# Residue replacements in a nanobody against 1,4-alpha-glucan branching enzyme

Target, 1,4-alpha-glucan branching enzyme: MAEAKTTTNHDEIRQWVEARGGRPTVVEGTEGKDGEGLLRIDFAEPDDKLQPIDWDTFFKTFDDRDLAFLHQDKTAGGKPSRFFKFVRRDAETQRG

Starting nanobody (both chains are numbered sequentially): DVQLVESGGGLVHPGGSLRLSCAASGRTSSIEFMGWFRQAPGKDREFVAAIYWSSGSTYYADSVQGRFTISRDNDKNSVYLQMNSLKPEDTAVYYCAAFIDGDGDDYGVLYIYWGRGTQVTVSS

Predicted complex (target, then binder):
């Protein structure tokens, strides 16, 4: 069964991403003065259209934009899934 | 896999307004965000505005903040750019862009699709 979960917990998100070889990025050319931009998790090889950022920058932007992280842990075939979406944050999904 | 059709460009006096539209068709279920870029003659393409498709969160370039508003209609797979207080330096070809996450074996790979562009001219 391929279930998806939504979280705003920074450690949970980081662990999920890093376990799958991912990294936090922004879309190149969208960076503002503070290095924020359009957030994206990148699982592809380097030197794509994505500029790597540190997790501190990623999570500051993530929180400021009221995003939540929808993710699937395993595919229907039982392998680790890379499926994620940035979705609307609501009070019921936040744990502080 | 995705086609983007822009409309709404034209000629307007400084201080005027225009509304751009972009309709997406084809494989649209994996859109992560859509947005607008622009390119003036002799200049590099530059970011204007974007919207996250699932959350509705918006983001703007400093040069248009407070004057431009991006919005979406998920039922029509469309994004809009309301441009107010237009200036001669806003003159450019405006391009719709869709940022699509891969599916199947290429989950996590980001693909970018571009429209053909629509001309906006701000002239007194």
């Amino acid at each position: 069964m391929a279930e998806a979960k939504t979280t705003t917990n920074h450690d949970e998100i980081r662990q999920w991403v890093e376990a799958r070889g991912g990294r936090p990025t922004v879309v190149e050319g969208t960076e503002g003065k503070d290095g924020e931009g359009l957030l994206r998790i990148d699982f592809a090889e380097p030197d794509d259209k994505l500029q790597p950022i540190d997790w501190d920058t990623f999570f500051k932007t993530f929180d400021d934009r009221d995003l939540a992280f929808l993710h699937q842990d395993k595919t229907a075939g039982g392998k680790p899934s890379r499926f994620f979406k940035f979705v609307r944050r609501d009070a019921e999904t936040q744990r502080g | 896999d995705v086609q983007l059709v822009e409309s709404g460009g034209g000629l307007v006096h400084p201080g005027g307004s225009l509304r751009l539209s972009c309709a997406a068709s084809g494989r649209t279920s994996s859109i992560e965000f859509m947005g607008w870029f622009r390119q003036a003659p002799g200049k590099d393409r530059e970011f204007v505005a974007a919207i996250y498709w699932s959350s509705g969160s918006t983001y703007y370039a400093d040069s248009v903040q407070g004057r431009f508003t991006i919005s979406r209609d998920n039922d029509k797979n469309s994004v809009y750019l309301q441009m107010n207080s237009l200036k001669p330096e806003d003159t450019a070809v405006y391009y719709c862009a869709a940022f699509i996450d891969g599916d199947g074996d290429d989950y996590g790979v980001l693909y970018i699709y571009w429209g053909r562009g629509t001309q906006v001219t701000v002239s007194s």

All structures and binding changes here are computed predictions, unconfirmed by measurement.

1. Ser29Phe in CDR1 with Tyr107Trp in CDR3 ranks better than the starting nanobody and becomes the parent. Ser29 has no lasting contact, whereas Phe29 lies against target Phe83 and Lys85 and hydrogen-bonds to the latter through its backbone. Tyr107 reaches only target Arg82; the broader indole covers Arg82 through Lys85 and bonds to the Phe84 backbone. Either ring could supply the gain.

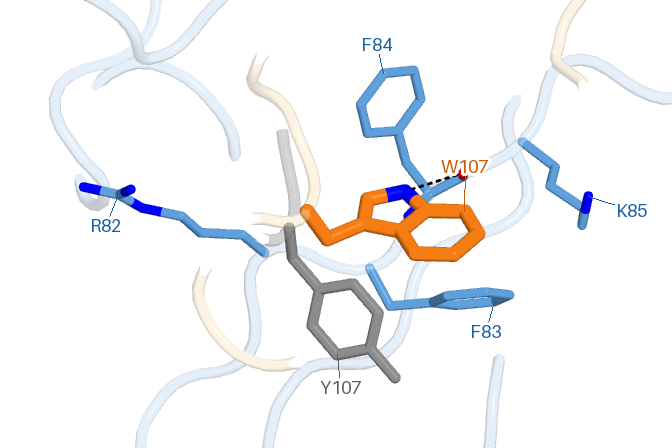
Tyr107Trp beside target Arg82 to Lys85, with the old side chain gray, the new one orange and target residues blue. These views use one predicted model apiece and draw its polar contacts as dashes; only those that persist from model to model count as bonds in the text.

2. Ser55Asp with Tyr59Glu, both in CDR2, is predicted to be severely damaging. No reliable complex emerges. In the parent, Ser55 sits against target Val87, while Tyr59 rests on target Thr30, Glu36, Gly37, Leu38 and Arg65 and bonds to the loop's backbone. Glutamate would remove that ring and bring negative charge near target Glu36, a plausible cause.

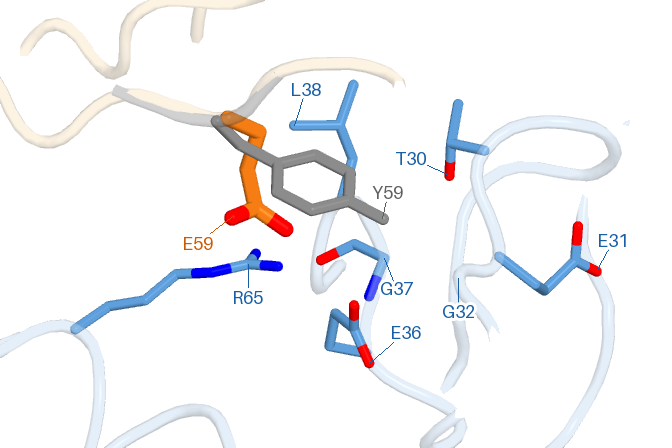
Tyr59Glu, overlaid on the parent's pose, with target Thr30, Glu36, Leu38 and Arg65.

3. Phe33Gln with Ile100Ala is predicted to boost binding, and both are carried forward. Phe33 contacts target Val27 and Leu38; Gln33 gives up Val27 but adds a hydrogen bond to the Leu39 backbone. Ala100 makes a backbone bond to target Arg40 that Ile100 lacks. Binder Glu32 trades its salt bridge with Arg40 for target Lys85 and Phe86, and binder Ile31 bonds to Lys85, suggesting that CDR1 settles differently.

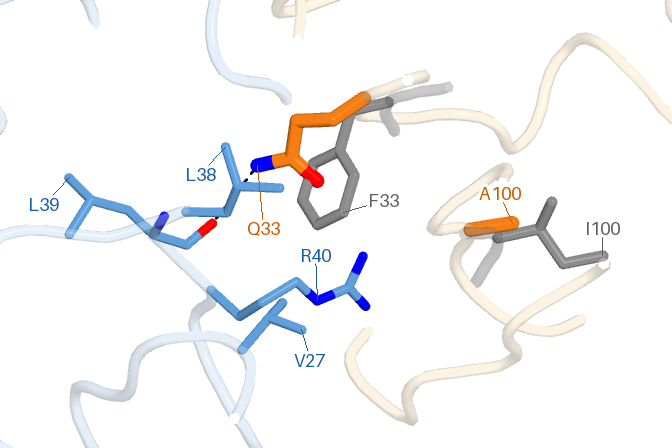
Phe33Gln and Ile100Ala with target Val27, Leu38, Leu39 and Arg40.

4. Tyr52Arg with Leu110Ile ranks far worse than the parent. The model cannot place this variant with confidence. The parent's Tyr52 lies among target Leu38, Arg65, Leu67 and Phe86 and bonds to Arg65 and the Leu39 backbone. Arginine probably suits this largely hydrophobic site poorly, though isoleucine could also disturb the fit of Leu110 against target Arg40 and Leu50.

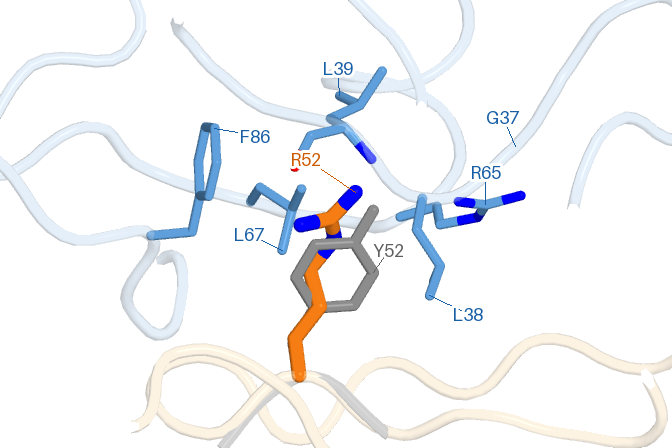
Tyr52Arg, overlaid on the parent's pose, among target Leu38, Leu39, Arg65, Leu67 and Phe86.

5. Ser57Thr, Phe99Tyr and Gly108Lys together are far inferior by the score. Again there is no trustworthy pose. In the parent, Ser57 bonds to the target Arg65 backbone, Phe99 contacts target Val27 and Leu38, and Gly108 pairs backbone to backbone with target Phe43. A hydroxyl in the greasy patch or a long side chain replacing glycine could each be costly.

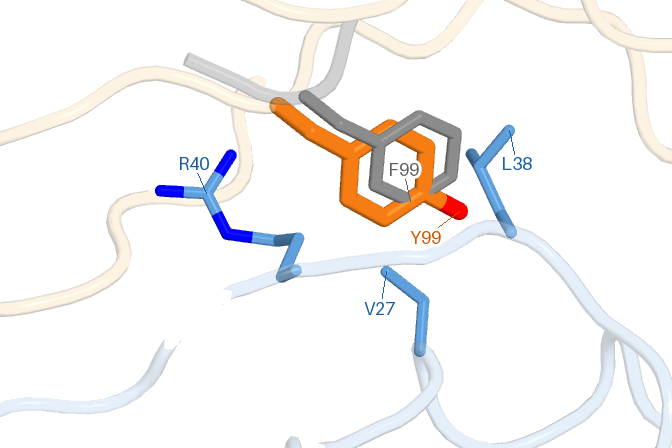
Phe99Tyr with target Val27, Leu38 and Arg40.

6. The reversions Gln33Phe and Trp107Tyr are predicted to diminish binding greatly. Phe33 regains target Val27 but cannot make glutamine's bond to Leu39. Tyr107 keeps the bond to the target Phe84 backbone but no longer packs against Phe84 or Lys85. Binder Glu32 returns to target Arg40, evidently without compensating.

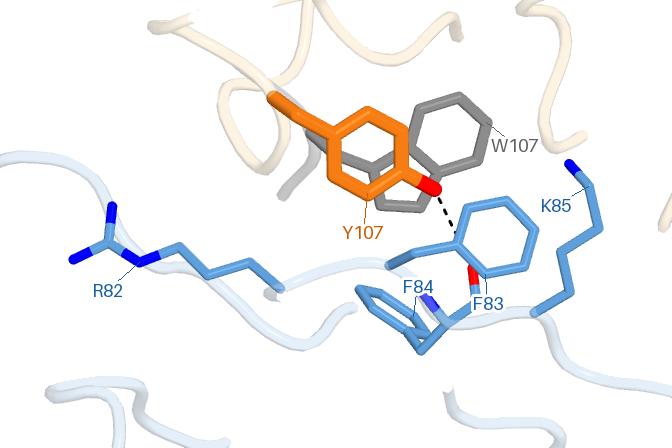
Trp107Tyr with target Arg82, Phe83, Phe84 and Lys85.

7. Phe29Ser with Trp107Tyr ranks worse. Ser29 only grazes target Lys85, losing the backbone bond, and Tyr107 covers target Arg82 to Phe84 but falls short of Lys85. Binder Gly108 and Val109 also release target Phe43 and Ala44. The milder loss than in variant 6 hints that Gln33 matters more than Phe29.

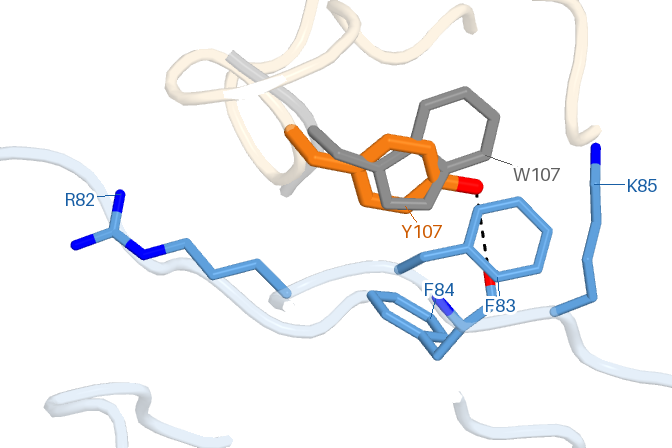
Trp107Tyr against the target stretch from Arg82 to Lys85.

8. Gln33Phe, Ser55Gly and Trp107Tyr are predicted to be highly damaging in combination. Gly55 exchanges serine's packing on target Val87 and Arg88 for a backbone bond to Arg88. Phe33 again lacks the bond to target Leu39, and Tyr107 holds only target Arg82 and Phe83. The two reversions already fare badly without glycine, so its own effect is unclear.

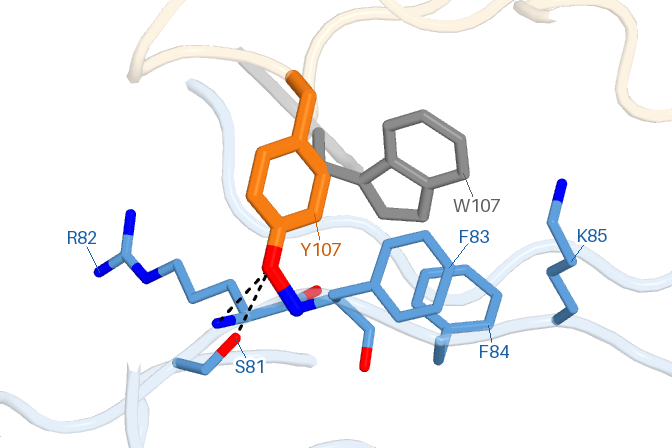
Trp107Tyr near target Ser81 to Lys85.

9. With Ala50Tyr and Trp107Gln, the variant ranks far worse. The nanobody docks differently, with Tyr50 bonding to the backbones of target Glu18 and Gly21, and Gln107 finding no stable partner. Ala50 normally sits against target Leu38, where a tyrosine may not fit, and glutamine lacks the indole's broad surface.

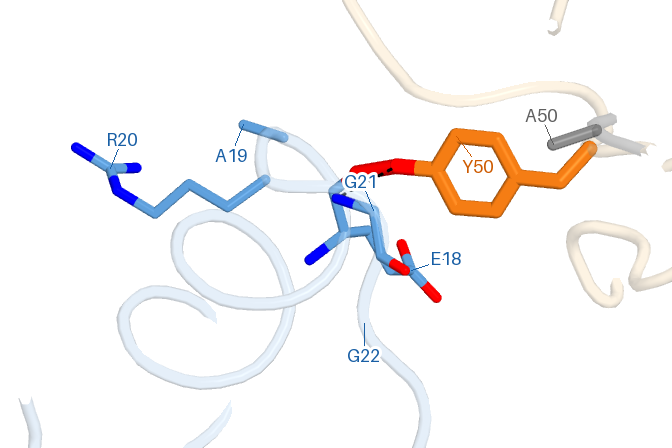
Ala50Tyr near target Glu18 to Gly22, with the parent overlaid on the new pose.

10. Trp107Phe with Ile112Asp is inferior by the score. Phe107 retains target Arg82 and Phe83 but has no donor for the Phe84 backbone. Asp112 forms a salt bridge with target Arg40 in place of isoleucine's contact with Lys49. Binder residues 108 to 110 lose contacts with target Phe43, Ala44 and Lys49, so the new ion pair apparently does not repay a looser CDR3.

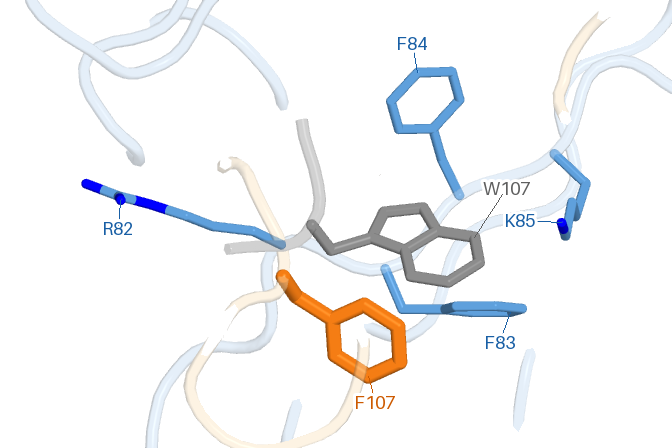
Trp107Phe with target Arg82, Phe83, Phe84 and Lys85.

11. Tyr52Arg, Val109Asp and Leu110Ile are predicted to diminish binding sharply. No dependable pose results. Aspartate would put a charge where Val109 touches target Ala44, but the other two replacements already fare this badly in variant 4, so position 109 cannot be judged separately.

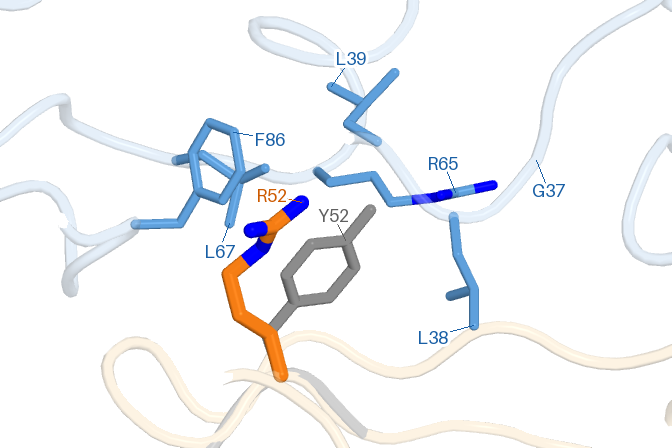
Tyr52Arg, superposed on the parent's pose, near target Leu38, Arg65, Leu67 and Phe86.

12. Glu32Gln with Ala50Ser ranks far below the parent. The binding mode changes: Gln32 leaves target Lys85 and Phe86 and merely brushes Glu45, while Ser50 loses target Leu38. A hydroxyl may be unwelcome against that leucine, but the contacts do not explain so large a response to such modest replacements.

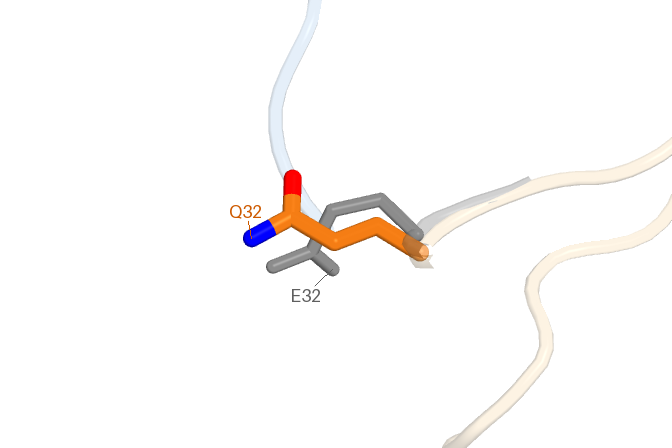
Glu32Gln, with the parent overlaid on the new pose and no target residue near enough to draw.

13. Gly108Thr with Ile112Ala is predicted to be strongly damaging. Thr108 touches target Phe43 but loses glycine's backbone pairing with it, and Ala112 no longer reaches target Lys49. Binder Trp107 also comes away from target Phe84 and Lys85. Glycine may permit the close approach that seats the neighboring indole.

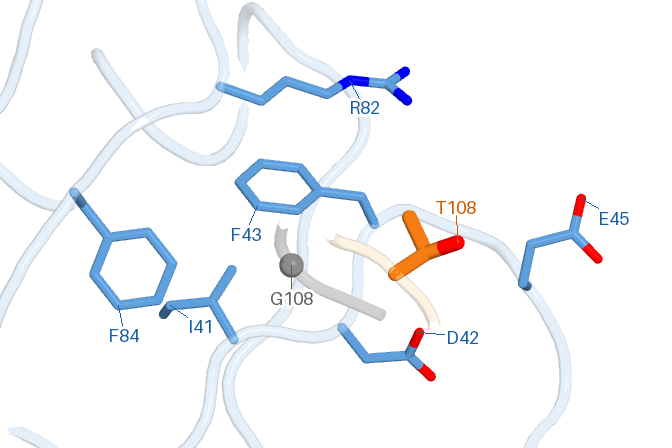
Gly108Thr with target Asp42, Phe43, Arg82 and Phe84.

14. Ala100Gln with Trp107Lys is far inferior by the score. Gln100 loses the backbone bond to target Arg40, and Lys107 hardly reaches target Arg82 and Phe83. A flexible cation is probably a poor substitute for an indole between target Arg82 and Lys85. Binder Ile31 and Glu32 lose their hold on target Lys85 as well.

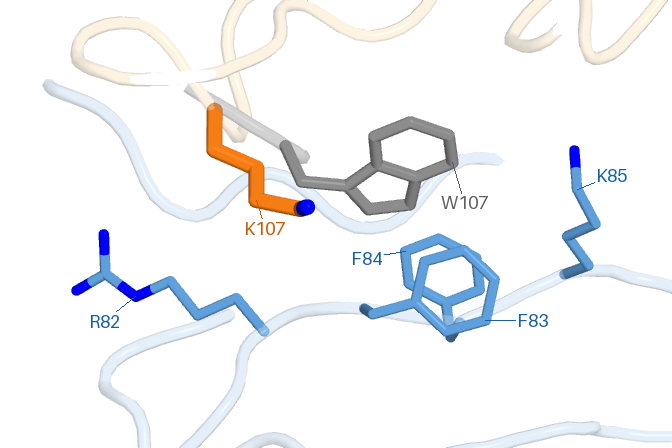
Trp107Lys beside target Arg82, Phe83, Phe84 and Lys85.

15. Ser54Lys with Tyr59Arg ranks much worse. Neither new side chain keeps a steady contact, so Ser54's hold on target Val87 and Tyr59's on the target Thr30 to Leu38 loop are gone. Binder Tyr52 also loses target Arg65. Since variants with either charge at 59 fare badly, the ring is probably what matters there.

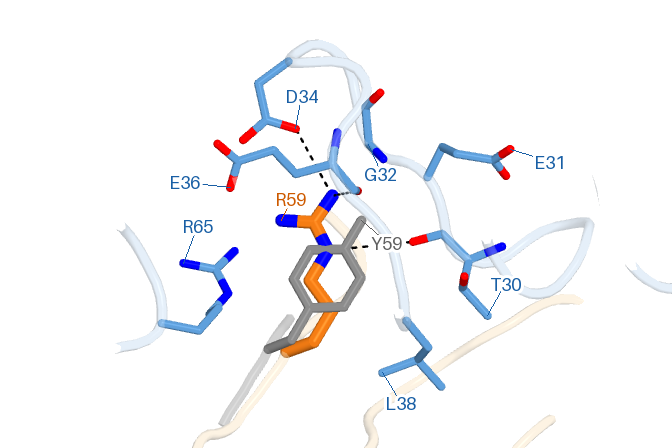
Tyr59Arg with target Thr30, Glu36, Leu38 and Arg65.

16. Glu32Ser, Tyr59Trp and Asp101Glu together are predicted to be advantageous, and this variant becomes the parent. Trp59 keeps the bond to the target Thr30 backbone and lies against Glu36, Gly37 and Arg65, though tyrosine's other backbone bonds go. Glu101 preserves the salt bridge with target Arg40. Ser32 gives up target Lys85 and Phe86, so glutamate is evidently dispensable here. Binder Thr58 gains a backbone bond to target Arg65 and binder Tyr52 packs against target Leu39, but with bonds also lost, the contacts do not clearly account for the gain.

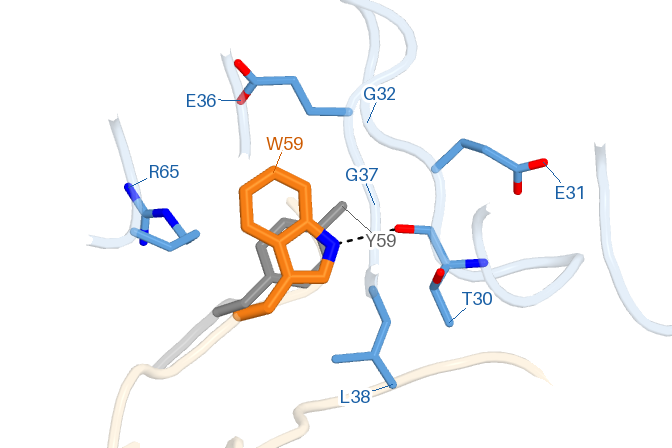
Tyr59Trp with target Thr30, Glu36, Gly37 and Arg65.

17. Ala50Glu with Tyr52Glu is predicted to diminish binding drastically. No credible complex is obtained. Ala50 touches target Leu38, and Tyr52 nestles among target Leu38, Leu39, Leu67 and Phe86. Burying carboxylates there would likely cost heavily in desolvation.

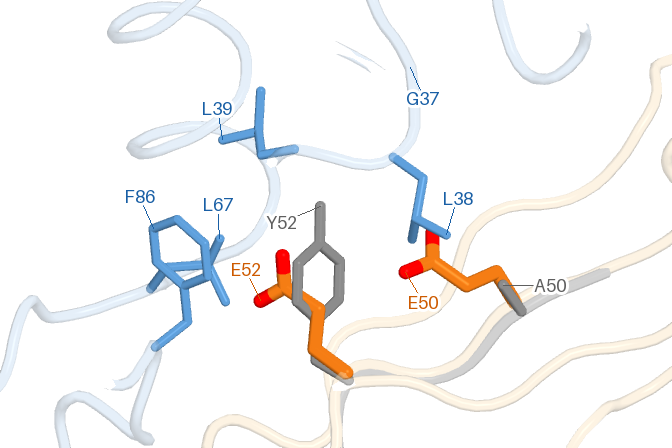
Ala50Glu and Tyr52Glu, overlaid on the parent's pose, near target Leu38, Leu39, Leu67 and Phe86.

The best design is variant 16, which ranks far better than the start and has a confidently predicted interface. It carries Ser29Phe, Glu32Ser, Phe33Gln, Tyr59Trp, Ile100Ala, Asp101Glu and Tyr107Trp.

Its sequence: DVQLVESGGGLVHPGGSLRLSCAASGRTFSISQMGWFRQAPGKDREFVAAIYWSSGSTWYADSVQGRFTISRDNDKNSVYLQMNSLKPEDTAVYYCAAFAEGDGDDWGVLYIYWGRGTQVTVSS

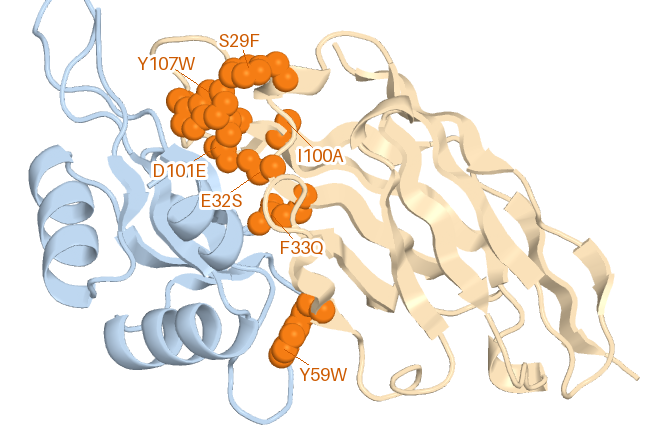
The final complex, with the target pale blue, the binder pale orange and side chains that differ from the start as orange spheres.

Because replacements always come in groups, the preferences at single positions are inferences. Around target Leu38, the predictions favor a largely nonpolar binder surface: a small Ala50, aromatic Tyr52 and Phe99, and Gln33 to bond to the target Leu39 backbone. They favor an aromatic ring at 59 against the target Thr30 to Gly37 loop, and tryptophan at 107 across target Arg82 to Lys85, with Phe29 beside target Phe83. Target Arg40 is served by an acid at binder 101, the backbone of a small Ala100, and Leu110, while Gly108 pairs with the target Phe43 backbone.

The predictions disfavor charges at binder 50, 52 and 59, charges replacing the serines at 54 and 55, smaller side chains at 107, and added bulk at 100 or 108. Overall, they favor rings on the target's nonpolar patches and hydrogen bonds to its exposed backbone over additional charge.